# Mutations at the interface of an antibody Fv and an IPExxxVDY family protein

The target was an IPExxxVDY family protein from Flavobacteriia: MCHFKIINRTSNGFLLFCPKRNLYNVSFNNLTFNFDPSEMFSFISFLDKIDTNYWEKEYENSIYEKKIPIPTLQSNFIILLNRNELNELRILLDFKTLKQLLKSGEINYKIIYN

The starting binder was an antibody Fv: VH: DVQLQESGPSLVKPSQTLSLTCSVTGDSITNDFWSWIRKFPGNRLEYMGYVYDDDFNYYNPSLKSRISITRDTSKNQYYLDLNSVTTEDTATYYCANFELEYWGQGTLVTVSA VL: DIVLTQSPATLSVTPGNSVSLSCRASQSVKKSLHWYQQKSHESPRLLIKYAYFLASGIPSRFRGRGRGTRFRLSINSVETEDFGMYFCQQSYSAVKTFGGGTKLEIK

A model of the two together, with the target as the first chain:
Amino acid sequence: MCHFKIINRTSNGFLLFCPKRNLYNVSFNNLTFNFDPSEMFSFISFLDKIDTNYWEKEYENSIYEKKIPIPTLQSNFIILLNRNELNELRILLDFKTLKQLLKSGEINYKIIYN
Amino acid sequence: DVQLQESGPSLVKPSQTLSLTCSVTGDSITNDFWSWIRKFPGNRLEYMGYVYDDDFNYYNPSLKSRISITRDTSKNQYYLDLNSVTTEDTATYYCANFELEYWGQGTLVTVSA
Amino acid sequence: DIVLTQSPATLSVTPGNSVSLSCRASQSVKKSLHWYQQKSHESPRLLIKYAYFLASGIPSRFRGRGRGTRFRLSINSVETEDFGMYFCQQSYSAVKTFGGGTKLEIK
Repeated sequence: MCHFKIINRTSNGFLLFCPKRNLYNVSFNNLTFNFDPSEMFSFISFLDKIDTNYWEKEYENSIYEKKIPIPTLQSNFIILLNRNELNELRILLDFKTLKQLLKSGEINYKIIYN
Repeated sequence: DVQLQESGPSLVKPSQTLSLTCSVTGDSITNDFWSWIRKFPGNRLEYMGYVYDDDFNYYNPSLKSRISITRDTSKNQYYLDLNSVTTEDTATYYCANFELEYWGQGTLVTVSA
Repeated sequence: DIVLTQSPATLSVTPGNSVSLSCRASQSVKKSLHWYQQKSHESPRLLIKYAYFLASGIPSRFRGRGRGTRFRLSINSVETEDFGMYFCQQSYSAVKTFGGGTKLEIK
């Protein structure tokens, strides 16, 4: 069993890490991601490269309130974020900067697996 | 600029504890996980483990309960203790960050009677 | 532990020629495979992270590829400064492991 520890927290999210399995669990609003290290690196890199101004302009006149598309592996499923949510998610995943908003020891969290 | 430097004795007798210090500059040690790696004669590299805080660490099972990695945030240093050493623990010891991007220069430790 | 097997053990090359180094994992490490260079009396230097991405300050003649269990490091137009040891390293498992290395030497 994986003993996850909270390594970062924001208003709407948690980042958990299991040292023994080298696994990340990202919880953000109604979304949960299970990442191995390479998936985590790729996701962070993708988010860092998003041009928020471009996407807000592209969907300026659309019906969508949240204008920043995050593609998924499922071709008919797109996640939409607004600027604030994207910025919060970037901060959540930058665990070297935001430490220990919630102090917890080693705790056996059950997570939702793929 | 993150920089790491190992320090400690270059010679340790069998059955004693090998103790090393890594001094970190250019970043606070609270901002990363910090590793020890060793390179044996013959170019074999072994990951020894890491520390984040007192209750959040990882040790290579091959070292069993001989290893302890700790930190001191006030000195911006972290430490390796390897108990009950033998001549097979003779190696160059490196400190590094979690992703193994920043390495110290390495320190050779010889275990000899 | 995940065993990384590097081949060849030694590779002789004339400067200006290109080479390719191999790393094979005993089980899938997905893309969590990294490449290091180590010269005599120096610490390891990160070249490629996560199979493909050049580390900061690494020249573009270095190129990584692969996923799962089979990985390669290519060096286009080898320069005299490139000679030394090359190691692959996986970070998929909690216990990180290294390959046995490939020595790149002048022919």

Its heavy and light chains are marked HC and LC, each numbered sequentially. Every structure and outcome here came from computational prediction, and binding was never measured.

The site had two main parts. HC Phe33, Phe56 and Phe98 gathered around target Phe17, on a strand, with HC Phe56 also reaching target Lys5, Ile7 and Pro19. LC Lys49, Tyr50 and Phe53 lay against a target helix carrying Pro37, Ser38 and Phe41, while LC Lys30 formed salt bridges with target Asp36 and Glu39. LC CDR3 met target Lys20 and Asn22, and HC CDR1 reached target Lys96 and Lys99.

## The start of the helix and the strand surface

Round 1 introduced HC Asn57Gln + LC Ser32Asn and gave a better predicted binder. LC Ser32, in CDR1, had hydrogen-bonded to the backbone of target Ser38. The larger amide of Asn kept that bond, added hydrogen bonds to target Asp36 and Ser38, and rested against Ser38. HC Asn57, in CDR2, had grazed target Pro19, whereas Gln made no stable contact. The contacts suggested LC Asn32 as the cause, though neither mutation was tested alone. Both entered the parent sequence, the running best on which later rounds were built.

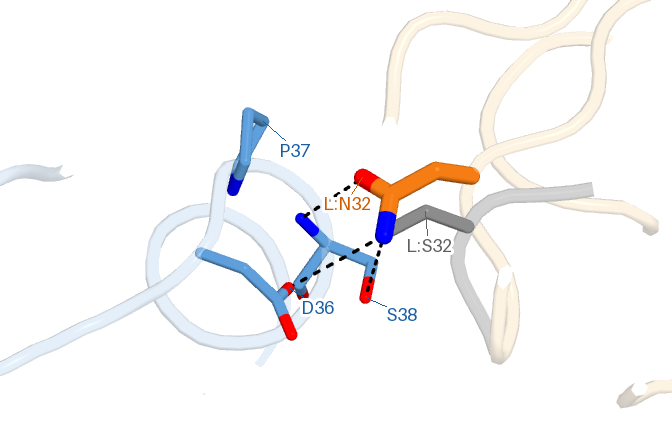
LC Ser32Asn is shown with the old side chain in gray, the new one in orange, and target Asp36, Pro37 and Ser38 in blue. In every panel, a dashed line is a polar contact in that particular model; the text goes by what most predictions agree on, which may be fewer bonds.

In round 2, HC Tyr52Val had a roughly neutral predicted effect and was not kept. This CDR2 position traded packing against target Ile7 for packing against Lys5. The pose shifted, separating HC Phe56 from target Phe17 and loosening LC Ala94 from target Lys20.

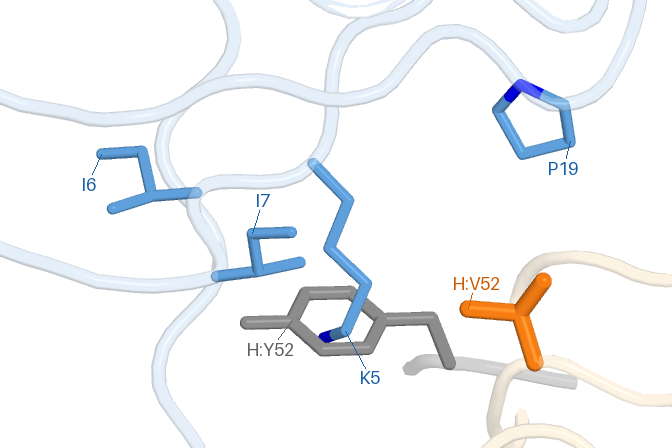
HC Tyr52Val is shown with target Lys5, Ile6, Ile7 and Pro19.

Round 3, LC Ser91Arg, left predicted binding about the same, and the parent sequence stood. Both residues hydrogen-bonded to target Asn22 through the CDR3 backbone, which may explain why the side chain mattered little.

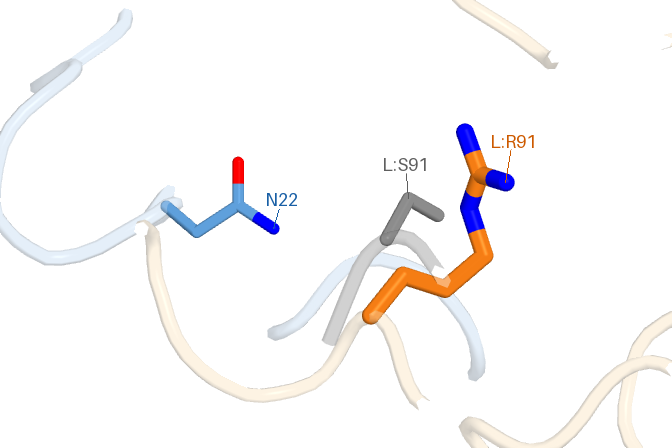
LC Ser91Arg appears beside target Asn22.

LC Asn32Asp, in round 4, produced a far poorer predicted binder. The variant could not be placed reliably on the target, so its contacts were unknown. Asp resembles Asn in shape but lacks its hydrogen-bond donor, and its negative charge probably repelled target Asp36, a former partner.

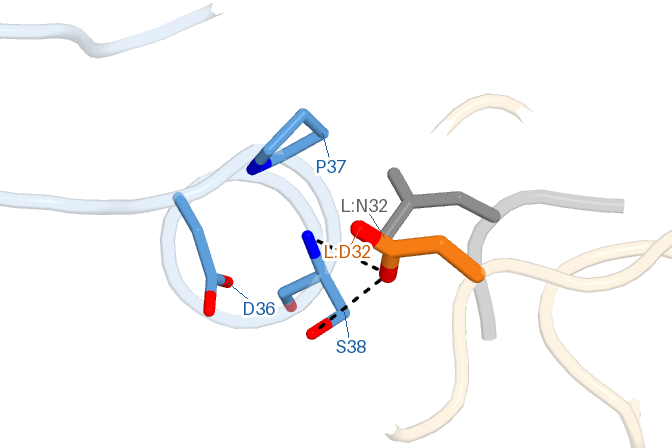
LC Asn32Asp is drawn with target Asp36, Pro37 and Ser38.

Round 5 tested HC Tyr50His, and the predicted effect was negative. Tyr, in CDR2, had lightly touched target Phe17 and Pro19, while the smaller His brushed only Pro19. HC Phe56 also came away from target Phe17. A more polar ring may have suited this nonpolar patch less well.

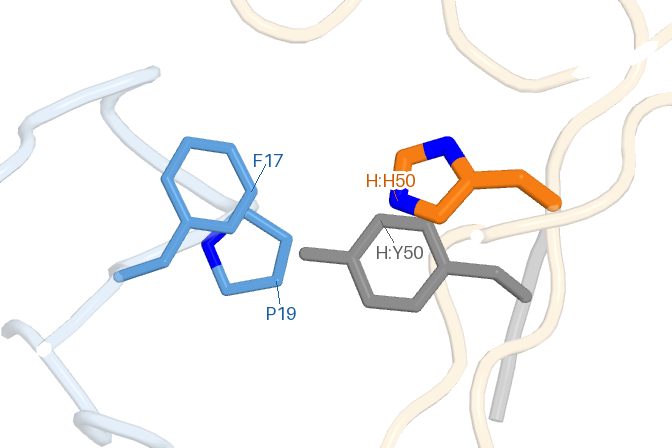
HC Tyr50His is shown with target Phe17 and Pro19.

In round 6, LC Asn32Ser + LC Phe53Lys made a much poorer predicted binder, for which no reliable pose emerged. The pair removed both the amide that bonded to target Asp36 and Ser38 and the CDR2 ring that lay against target Phe41. Their separate costs could not be resolved.

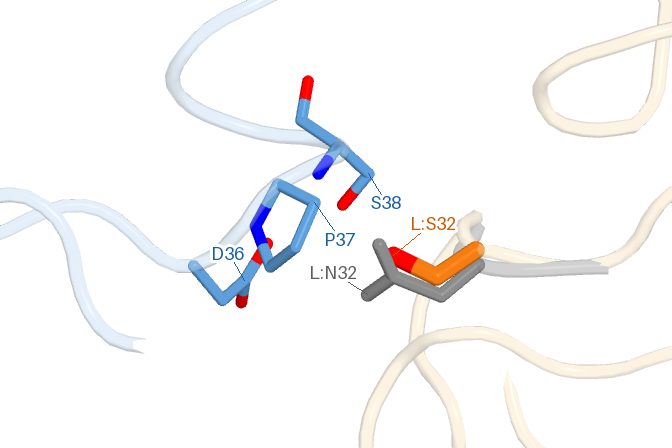
LC Asn32Ser is shown with target Asp36, Pro37 and Ser38, with the variant superposed on the earlier pose.

## The target lysines and the helix face

HC Glu99Asp, in round 7, made little difference to predicted binding and was not retained. Glu, in CDR3, had no stable partner, whereas the shorter Asp formed a salt bridge with target Lys96. HC Tyr52 also gained packing and a hydrogen bond with target Lys99. Such contacts with loop lysines may only repay the cost of displacing water.

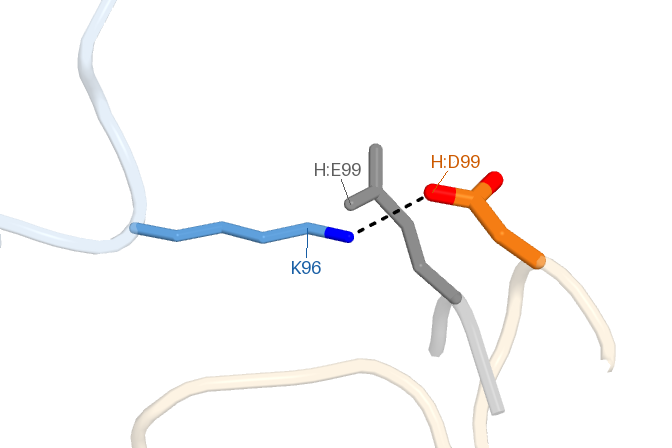
HC Glu99Asp appears with target Lys96.

Round 8 introduced LC Tyr50Asn, with a negative predicted effect. The CDR2 tyrosine had spanned target Pro37, Ser38 and Phe41, but Asn reached only Ser38 and Phe41. Aromatic rings pack well against proline, so losing Pro37 was a plausible cause. New packing between HC Tyr52 and target Lys99 did not compensate.

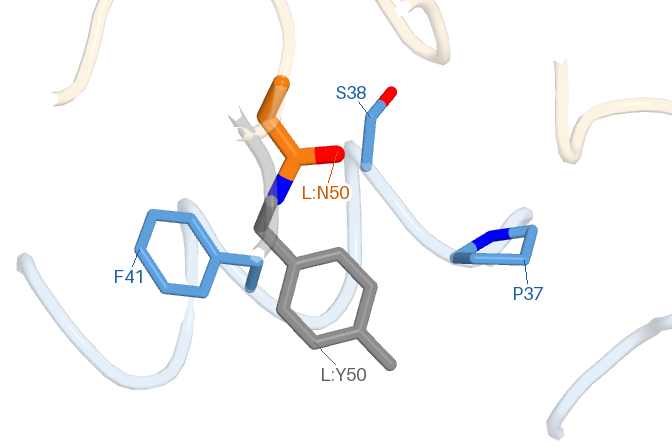
LC Tyr50Asn is drawn with target Pro37, Ser38 and Phe41.

The round 9 variant, HC Tyr50Ser + HC Tyr52Asn, was a poorer predicted binder. HC Ser50 lost the light contact with target Phe17 and Pro19. HC Asn52 gave up target Ile7, instead hydrogen-bonding to Lys5 and resting against Leu101, and HC Phe56 left target Phe17. Small polar residues may have covered the nonpolar surface inadequately, although neither mutation was isolated.

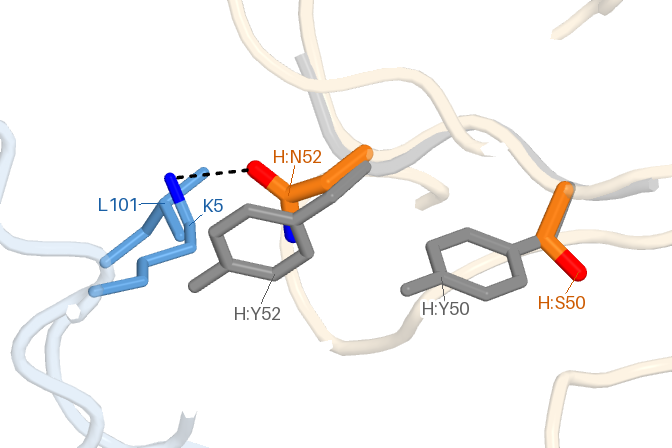
HC Tyr50Ser + HC Tyr52Asn is shown with target Lys5 and Leu101, with the old binder superposed on the new pose.

In round 10, HC Tyr52Leu had a positive predicted effect and joined the parent sequence. Leu packed against target Lys5 in place of Ile7, and HC Phe56 again lost target Phe17, so that contact was evidently dispensable. Val had made a similar exchange without benefit. The longer Leu may have fitted better along the aliphatic stem of the lysine.

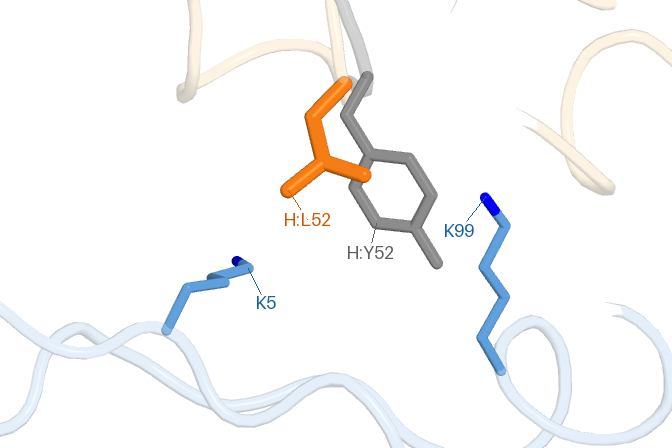
HC Tyr52Leu is shown with target Lys5 and Lys99, with the old binder superposed on the new pose.

## Around target Asn22, Pro37 and Ser38

Round 11 combined LC Asn32Ser + LC Ser91Asn, which was about neutral in the prediction and was not adopted. LC Ser32 retained only the bond to the target Ser38 backbone. LC Asn91 kept its backbone bond to target Asn22, and the backbones of LC Tyr92 and Ser93 now bonded there too. Either these gains offset the loss, or LC Asn32 mattered less than its contacts implied.

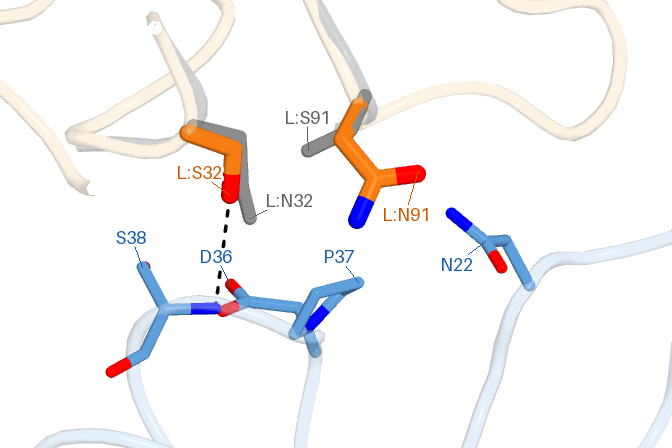
LC Asn32Ser + LC Ser91Asn appears with target Asn22, Asp36, Pro37 and Ser38.

For LC Tyr50Leu, in round 12, the predicted effect was strongly negative. Like Asn before it, Leu held target Ser38 and Phe41 but missed Pro37. Hydrophobicity alone apparently could not replace the reach and flat face of the ring.

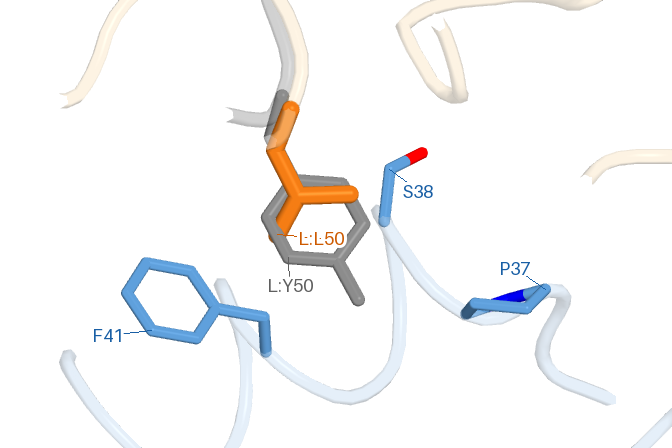
LC Tyr50Leu is shown with target Pro37, Ser38 and Phe41.

Round 13, HC Glu99Tyr + LC Asn32Ser, yielded a far poorer predicted binder. HC Tyr99 leaned on target Lys96, where Glu had made no lasting contact, and LC Ser32 again kept only its bond to the target Ser38 backbone. HC Phe56 regained target Phe17, and the LC Ser93 backbone bonded to target Asn22. Tolerance of LC Ser32 in round 11 cast suspicion on the bulky Tyr, but that round also carried a second mutation, so the cause remained uncertain.

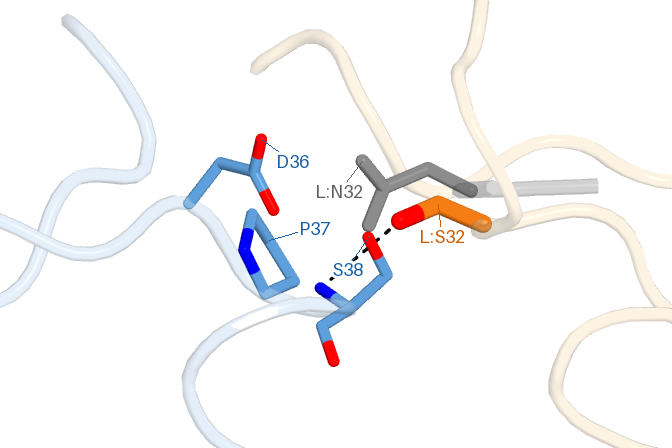
LC Asn32Ser is drawn with target Asp36, Pro37 and Ser38.

In round 14, LC Tyr50Pro gave a poorer predicted binder. Pro also preserved packing with target Ser38 and Phe41 while losing Pro37. That shared loss fitted every replacement at this position, though it did not explain why Leu fared worst.

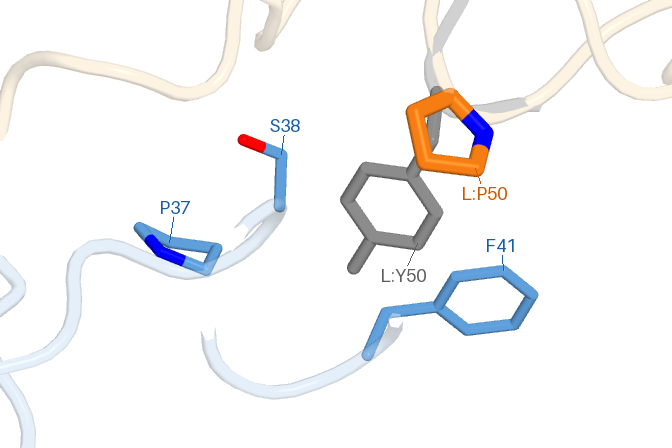
LC Tyr50Pro appears with target Pro37, Ser38 and Phe41.

## The light-chain rim

Round 15 tested LC Tyr52Asp, which was a better predicted binder and became the parent sequence. Neither residue at this CDR2 position made stable contact with the target, and LC Ala94 lost its packing against target Lys20. The contacts did not account for the gain.

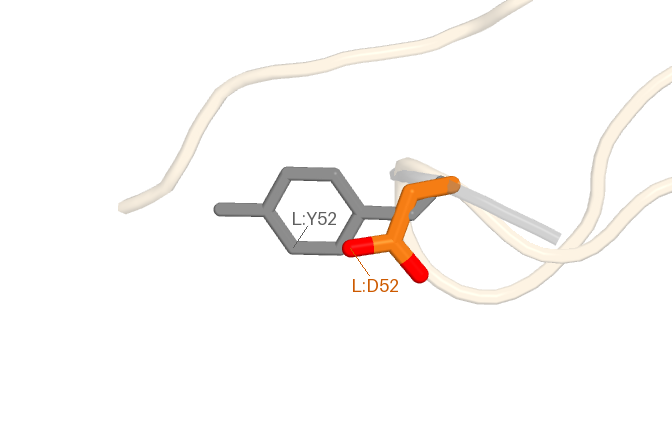
LC Tyr52Asp is shown with no target residue near enough to be drawn.

LC Lys31Trp, in round 16, had a large negative predicted effect. Both side chains at this CDR1 position only skimmed target Ser38, and LC Ala94 recovered its packing against target Lys20. The contacts offered no explanation, although the added bulk or lost charge might have disturbed the loop.

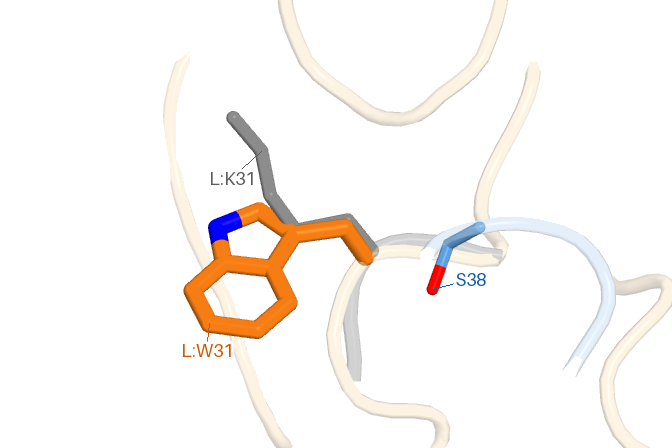
LC Lys31Trp is drawn beside target Ser38.

In round 17, LC Ala94Leu made a much poorer predicted binder. Ala, in CDR3, had sat loosely against target Pro19, Lys20 and Asn22, and Leu packed against all of them. HC Leu52 gained target Pro19, and the LC Tyr92 backbone bonded to target Asn22. However, HC Phe56 lost target Lys5 and LC Tyr92 lost target Asp36, suggesting that the larger side chain displaced more useful packing.

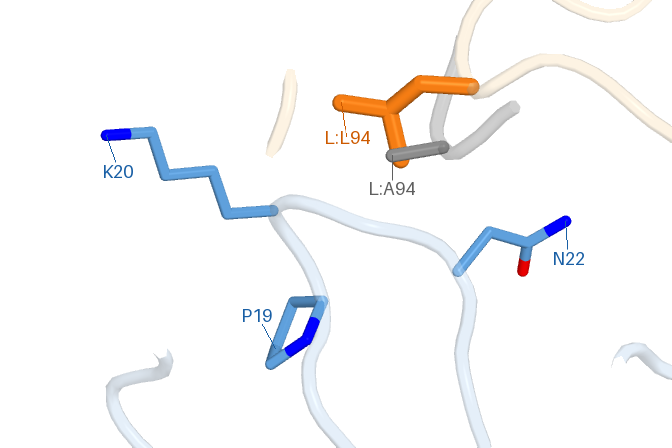
LC Ala94Leu is shown with target Pro19, Lys20 and Asn22.

## The whole interface

The best design, from round 15, carried HC Tyr52Leu + HC Asn57Gln + LC Ser32Asn + LC Tyr52Asp: VH: DVQLQESGPSLVKPSQTLSLTCSVTGDSITNDFWSWIRKFPGNRLEYMGYVLDDDFQYYNPSLKSRISITRDTSKNQYYLDLNSVTTEDTATYYCANFELEYWGQGTLVTVSA VL: DIVLTQSPATLSVTPGNSVSLSCRASQSVKKNLHWYQQKSHESPRLLIKYADFLASGIPSRFRGRGRGTRFRLSINSVETEDFGMYFCQQSYSAVKTFGGGTKLEIK

It was a far better predicted binder than the starting Fv, with moderate confidence in the modelled interface. In this complex, HC Leu52 lay against both Lys5 and Phe17 of the target.

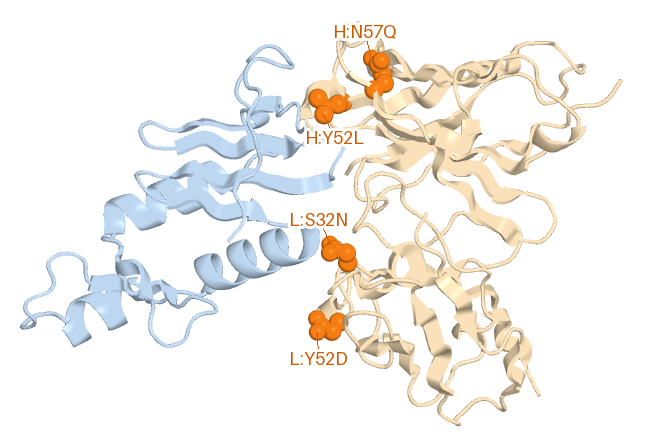
The final complex is shown with the target in pale blue, the binder in pale orange, and the side chains that differ from the start as orange spheres.

On the target helix, the predictions favored a broad ring at LC 50, where Tyr covered Pro37, Ser38 and Phe41. LC Lys49 and Phe53 added packing against target Phe41, and LC Lys30 paired with acidic target Asp36 and Glu39. LC 32 suited a neutral hydrogen-bond donor, with Asn making the fullest contacts. On the strands, the favored arrangement had Leu at HC 52 and Tyr at HC 50, alongside HC Phe33, Phe56 and Phe98, which were never varied. LC 91 engaged target Asn22 through its backbone and tolerated other side chains, and Asp was preferred to Tyr at LC 52 for unclear reasons.

The predictions disfavored an acid at LC 32, replacement of Tyr50 in either chain, and added bulk at LC 31 or LC 94. Extra contacts with target Lys96 and Lys99 brought no evident predicted benefit.